# Side-chain swaps in a minibinder against a DUF4287 protein

The starting design is a 64-residue, four-helix minibinder that lies across a DUF4287 domain-containing protein from Kibdelosporangium. Every effect on binding described here, like every structure, comes from computer prediction rather than laboratory measurement.

Target sequence: MNKQVKRTSVDAVRTATGRDWDEWNAELDAWGATGHSHKEIVAWLMDERGVGSWWAQSITVAYEQARGLRSPGSGRDGLFTISVSKTVDVPVDELFKAFMQTAGEALRERTSQPGRSARFDWEDGRTRVNVGFDAKGPGKSVVAVAHERLESPEEAERMKAMWRERLATLKAHIAP

Starting design: QDDFEIIYKLDEESYEIFLEIFEAYMAGNSFEIRILLKNLSKKQLKAYKKFFKENGYDLDEYLD

Binder helices 1 and 4 rest against the target's helices, helix 3 lies on its strands, and helix 2 spans both surfaces. Aromatic side chains gather around target W54 and Q57, while glutamates on helix 2 face target arginines.

Each round makes swaps in the template, the best design so far. Target residues are marked as such; all others are the binder's.

## Round 1: Y8L/N39E

Y8 in helix 1 rests on target K39 and A43, while N39 in helix 3 hydrogen-bonds to target Q113 and S117. Is Y8L/N39E likely to reinforce the interaction?

No, it is predicted to undermine it. L8 keeps a backbone hydrogen bond to target K39 but loses the ring's packing. E39 bonds to target T111 and S117, which may not make up for that.

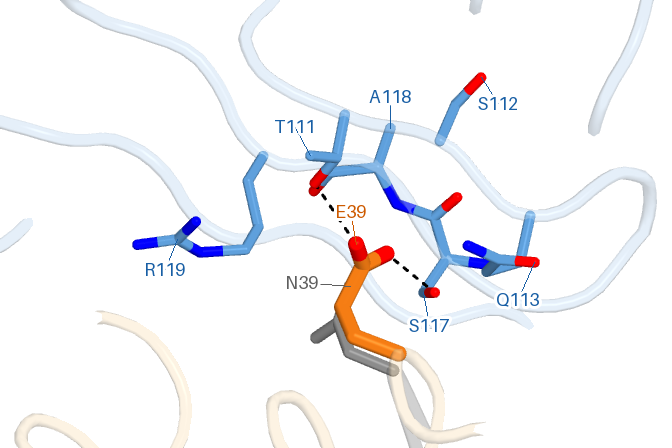
N39E near target T111, S117 and R119, with the old side chain gray, the new one orange and target residues blue. These views use one predicted model apiece and draw its polar contacts as dashes; the text goes by what most predictions agree on, which may be fewer bonds.

## Round 2: E13R/F22A

In helix 2, E13 forms salt bridges with target R110 and R119, and F22 nestles against target W54, Q57 and S58. Does binding rise after E13R/F22A?

No, predicted binding falls sharply, and the binder cannot be placed reliably. Charge repulsion and the loss of a large ring could both contribute.

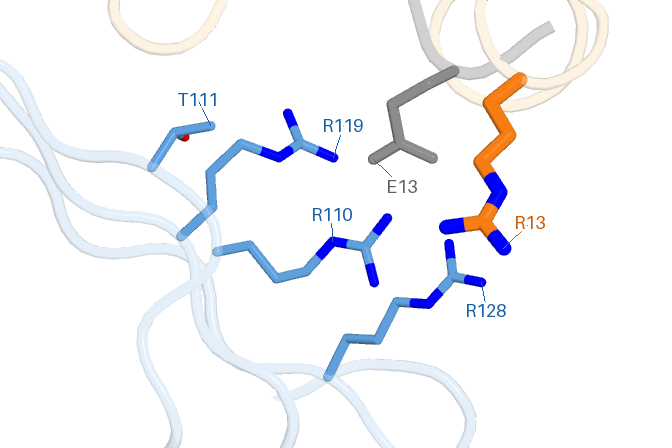
E13R with target R110, T111, R119 and R128.

## Round 3: E23N/K38W

E23 in helix 2 pairs with target R70, and K38 in helix 3 with target D134. Which direction does binding move with E23N/K38W?

Downward, in the prediction. The binder shifts, N23 only grazes target V61 and R70, and W38 lies against target G132 and D134. Neutral side chains cannot replace the salt bridges, a plausible cost.

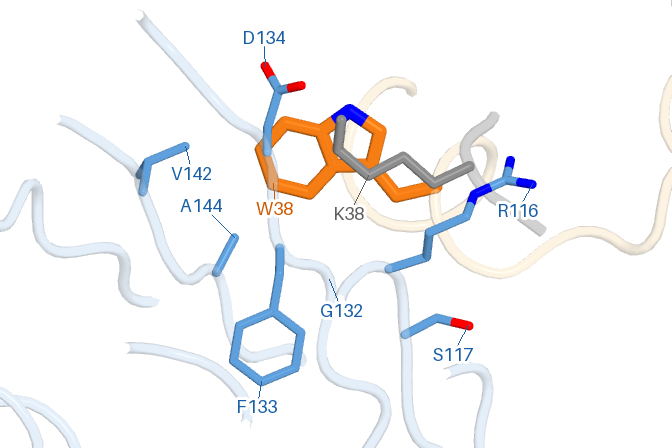
K38W with target R116, G132 and D134.

## Round 4: A27K/I35V

A27 in helix 2 touches target G75, and I35 in helix 3 covers the strands around target N130 and A144. Does binding go down after A27K/I35V?

No, it is predicted to stay about level. K27 hardly reaches the target. V35 holds on to target N130, V131 and A144, so a smaller hydrophobic group seems adequate.

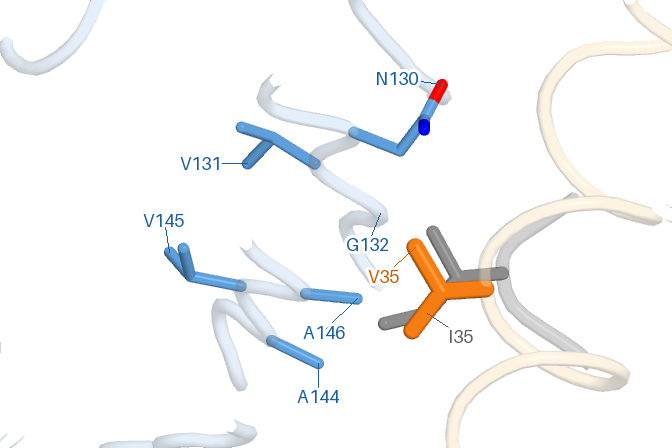
I35V with target N130, V131, A144 and A146.

## Round 5: E32K/L36E

In helix 3, E32 hydrogen-bonds to target S74 but sits near the like charge of target E148, and L36 leans on target N130. Is E32K/L36E affinity-enhancing, affinity-reducing or neutral?

Affinity-reducing, as modelled. K32 gains a salt bridge with target E148, but E36, while bonding to target N130, brings another negative charge close. The repulsion may simply have moved.

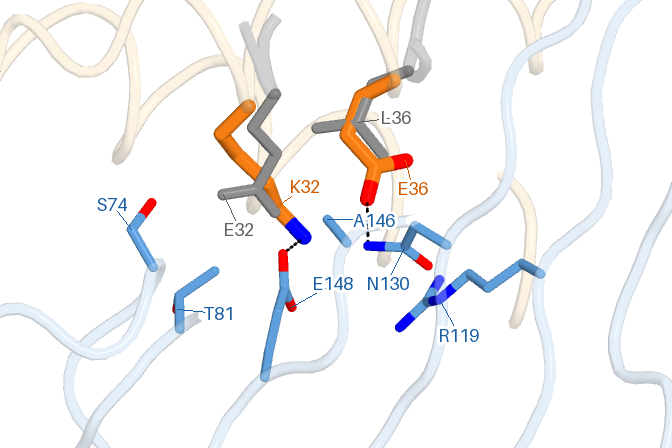
E32K/L36E with target S74, N130 and E148.

## Round 6: E13Y/E32N

E13 touches target T111 alongside its arginine partners, and E32 contacts target S74 and A146. Which category fits E13Y/E32N: enhancing, reducing or neutral?

It is computed to reduce affinity. Y13 hydrogen-bonds to target T111, and N32 to target N130 and E148. These bonds apparently fail to offset the losses, which include the salt bridges of position 13 and that between E16 and target R128.

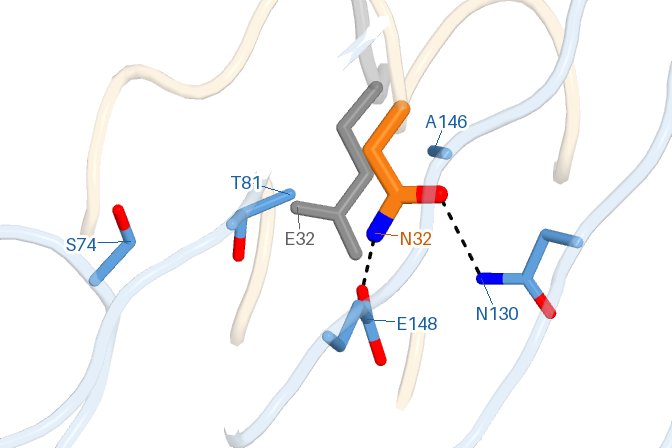
E32N with target N130, A146 and E148.

## Round 7: F18D/L36H

F18 in helix 2 presses against target Q57, and L36 against target N130. Is F18D/L36H likely to reinforce the interaction?

No, it is predicted to undermine it severely, with no dependable bound arrangement. Replacing hydrophobic side chains with polar ones may disturb the interface or the binder's own fold.

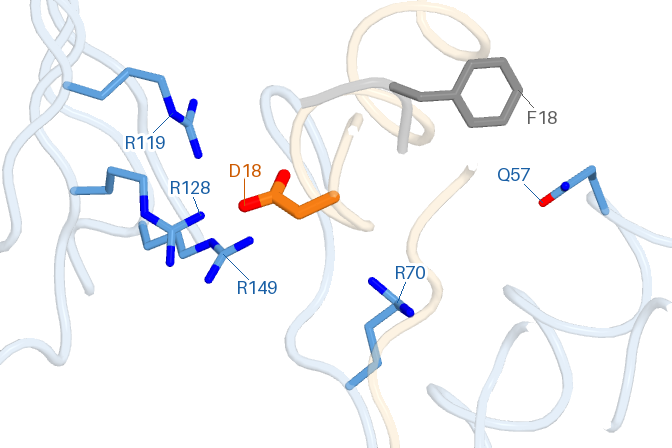
F18D, with the variant laid onto the earlier design's pose, alongside target Q57, R70 and R128.

## Round 8: Y15T/E20N

In helix 2, Y15 hydrogen-bonds to target H38 and Q57, and E20 bridges target R119 and R128. Does binding rise after Y15T/E20N?

No, modelled binding falls steeply. T15 makes no lasting contact, and N20 bonds to target E148 instead of the arginines. Threonine probably lacks the reach, and asparagine the charge.

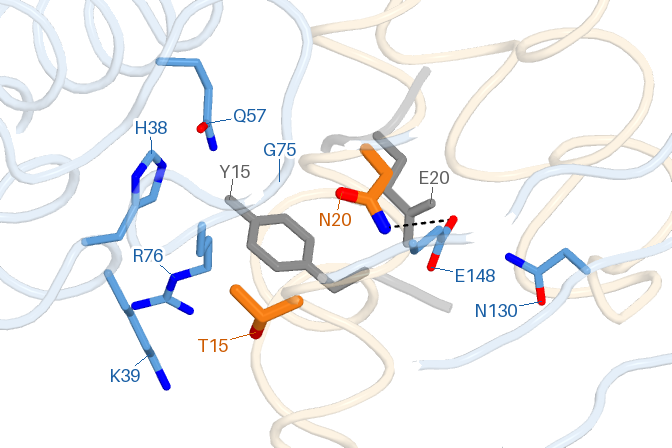
Y15T/E20N with target H38, Q57, N130 and E148.

## Round 9: I35L/L37F

I35 sits on the target's strands, whereas nearby L37 only brushes target R116. Which way does binding move with I35L/L37F?

Nowhere much; the prediction stays flat. L35 covers most of the same patch and F37 remains peripheral, suggesting that the patch accepts more than one aliphatic shape.

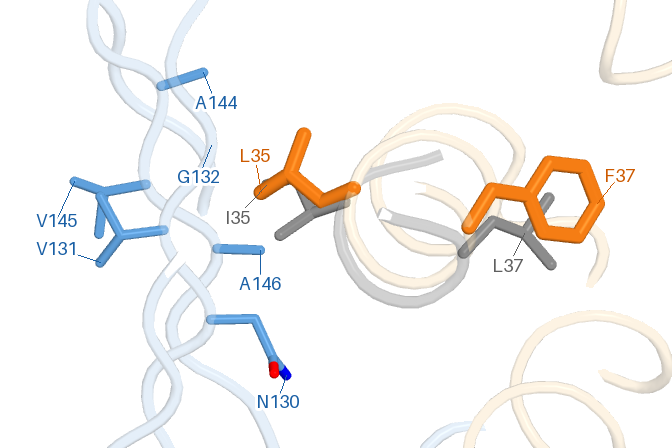
I35L/L37F with target N130, A144, V145 and A146.

## Round 10: D3P/E32L

D3 in helix 1 has no stable target partner, and E32 bonds to target S74 beside acidic target E148. Does binding go down after D3P/E32L?

No, predicted binding goes up instead, and this design becomes the template. L32 settles against target N130 and E148, plausibly trading repulsion for packing. P3 makes no steady contact, though an indirect contribution remains possible.

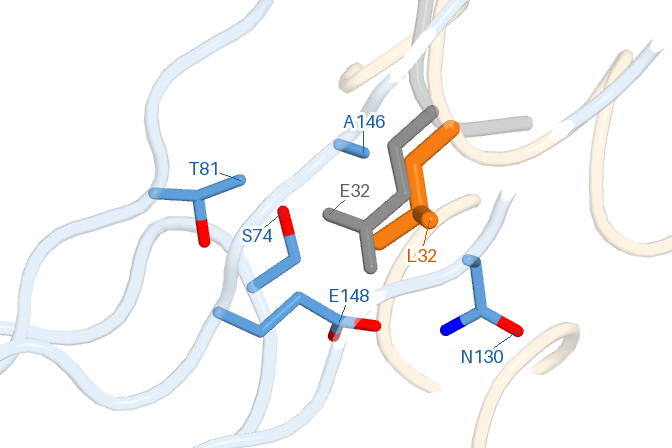
E32L with target S74, N130 and E148.

## Round 11: E16L/N39G

E16 in helix 2 pairs with target R70, R128 and R149, while N39 contacts target S117 and R119. Does E16L/N39G enhance affinity, reduce it or leave it alone?

It is expected to reduce it. L16 loses steady contact and G39 scarcely meets the target. The missing salt bridges and hydrogen bond are likely causes.

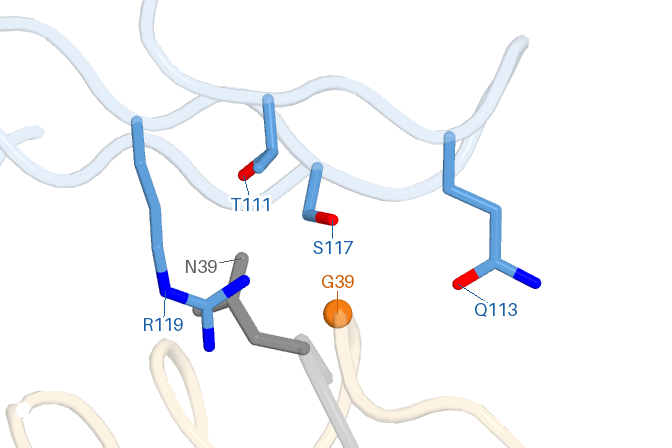
N39G with target Q113, S117 and R119.

## Round 12: E20R/E23D

E20 pairs with target R119 and R128 near target E148, and E23 touches target V61. Where does E20R/E23D belong: enhancing, reducing or neutral?

It strongly reduces computed affinity. The binder shifts, with R20 pairing with target E148 and D23 with target R70. New salt bridges seem a poor exchange for the original arginine network and placement.

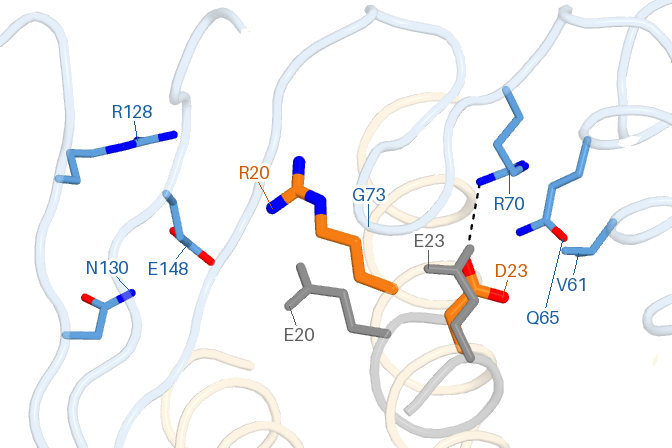
E20R/E23D with target V61, R70, R128 and E148.

## Round 13: L32E/N55H

L32 rests on target N130 and E148, and N55 in helix 4 on target W54. Is L32E/N55H likely to reinforce the interaction?

No, the modelled interaction weakens. H55 still touches target W54, while E32 regains both its bond to target S74 and its like-charged neighbour. This supports a benefit from leucine, although histidine may share the blame.

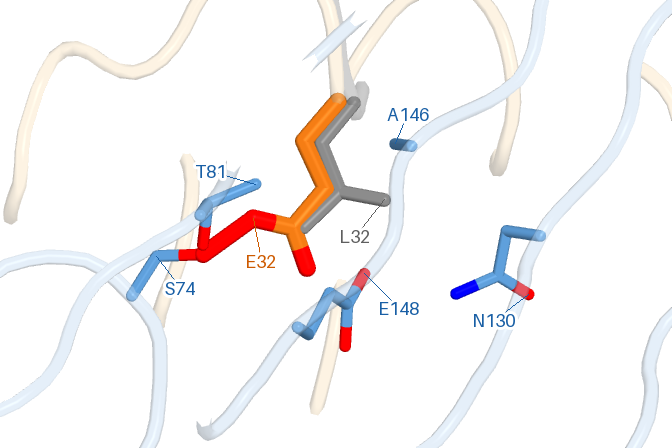
L32E with target S74, N130 and E148.

## Round 14: F51W/Y57K

F51 in helix 4 lies against target S53 and W54, and Y57 in the following loop also meets target W54. Does binding rise after F51W/Y57K?

Yes, predicted binding rises, and both swaps join D3P/E32L in the template. W51 keeps the packing, reaches target Q57 and hydrogen-bonds to target S53, while K57 stays against target W54. Tryptophan's larger ring and NH donor may explain the gain, but neither swap is tested alone. The gain comes even as E13 loses its salt bridges.

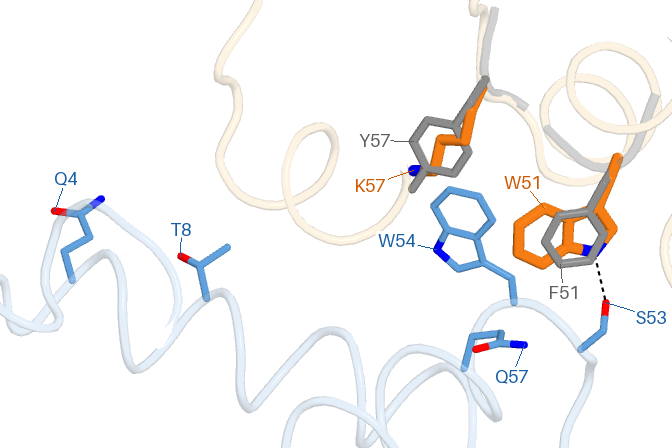
F51W/Y57K with target S53, W54 and Q57.

## Round 15: F4N/E20F

F4 in helix 1 fits among target V42, M46, S53 and Q57, and E20 holds target R119 and R128. Which direction does binding take with F4N/E20F?

Far downward, by prediction. N4 offers just a hydrogen bond to target Q57, and F20 lies on target S74 and G75. The design probably suffers from giving up both hydrophobic packing and charge pairing.

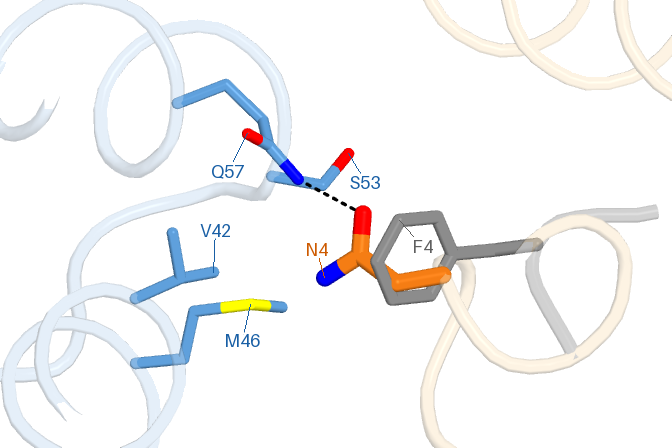
F4N, with the old binder laid onto the new pose, alongside target V42, M46, S53 and Q57.

## Round 16: E23Q/N39E

E23 contacts target V61 and R70, and N39 contacts target S117 and R119. Does binding drop after E23Q/N39E?

No, computed binding stays roughly level. Both positions keep those neighbours, with Q23 adding a hydrogen bond to target Q65 and E39 one to target T111. These may balance the salt bridge lost at position 23.

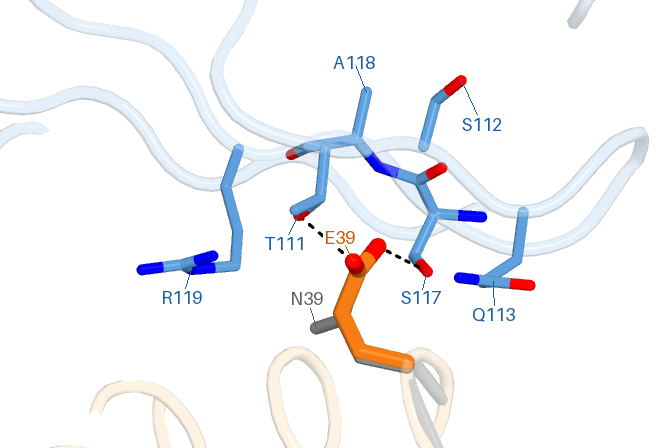
N39E with target T111, S117 and R119.

## Round 17: Y8A/N39E

Y8 now both touches and hydrogen-bonds to target K39, and N39 bonds to target S117. Is Y8A/N39E affinity-enhancing, affinity-reducing or neutral?

About neutral, as predicted. A8 preserves the backbone bond to target K39, and E39 again reaches target T111. The ring seems dispensable in this template, though the contacts do not clearly explain the contrast with round 1.

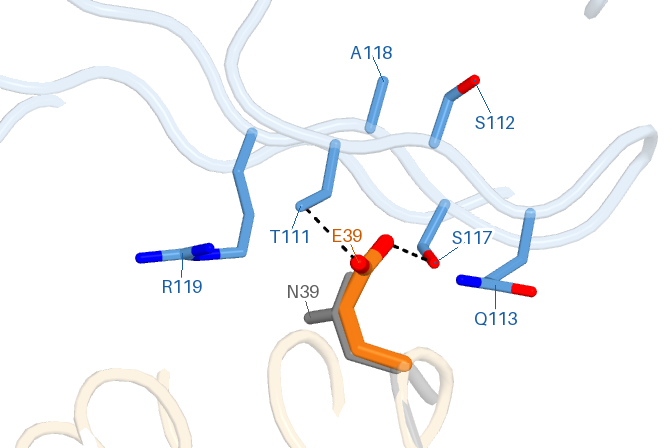
N39E with target T111, Q113, S117 and R119.

## Round 18: F18Y/F22Q

F18 meets target Q57, and F22 spans target W54, Q57, S58 and V61. Does F18Y/F22Q count as enhancing, reducing or neutral?

It reduces modelled affinity. Y18 only skims target Q57, while Q22 touches target W54 and bonds to its backbone. That bond seems a weak substitute for broad aromatic packing.

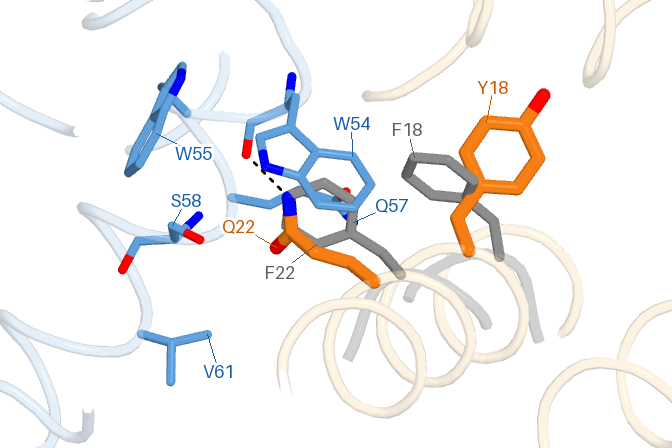
F18Y/F22Q with target W54, Q57, S58 and V61.

## Round 19: F22S/M26F

F22 covers that same helical patch, while M26, a turn along helix 2, just brushes target W54. Is F22S/M26F likely to reinforce the interaction?

No, it is expected to weaken it. S22 hardly reaches target Q57. F26 does rest on target W54, but apparently cannot replace the ring at position 22.

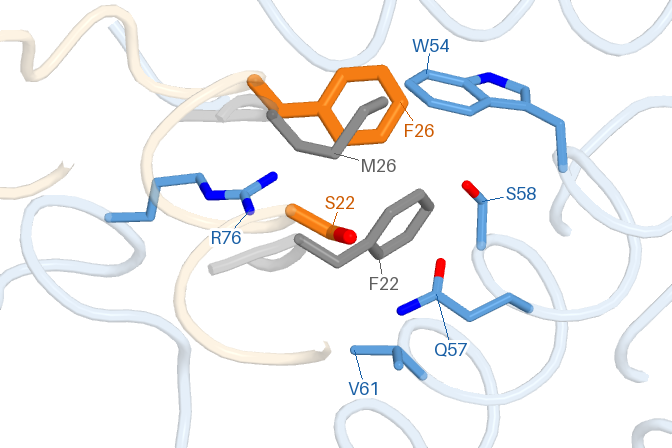
F22S/M26F with target W54, Q57, S58 and V61.

## The design with D3P/E32L/F51W/Y57K

The best design comes from round 14 and carries D3P/E32L/F51W/Y57K. It is predicted to bind far better than the start, with a confidently modelled interface.

Final sequence: QDPFEIIYKLDEESYEIFLEIFEAYMAGNSFLIRILLKNLSKKQLKAYKKWFKENGKDLDEYLD

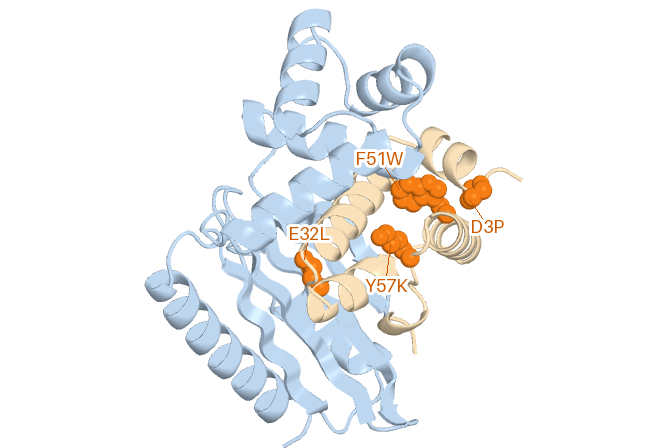
The final complex, with the target pale blue, the binder pale orange and side chains that differ from the start as orange spheres.

## What this target wants

Because the swaps come in pairs, preferences at single positions are inferences. On the target's helices, the predictions favor aromatic side chains: F4 by target V42 and M46, Y15 by target H38, and F18, F22 and W51 around target W54 and Q57.

On the strands, they favor hydrophobic L32 and L36, with isoleucine, valine or leucine at position 35. They also favor acidic E16 and E20 facing the target's arginines, K38 facing target D134, and a hydrogen-bonding side chain at position 39.

The predictions argue against small or polar replacements for the central rings, against removing or reversing the charge at position 20, and against acids at positions 32 and 36 beside target E148. They tend to favor new polar contacts that leave the existing packing intact.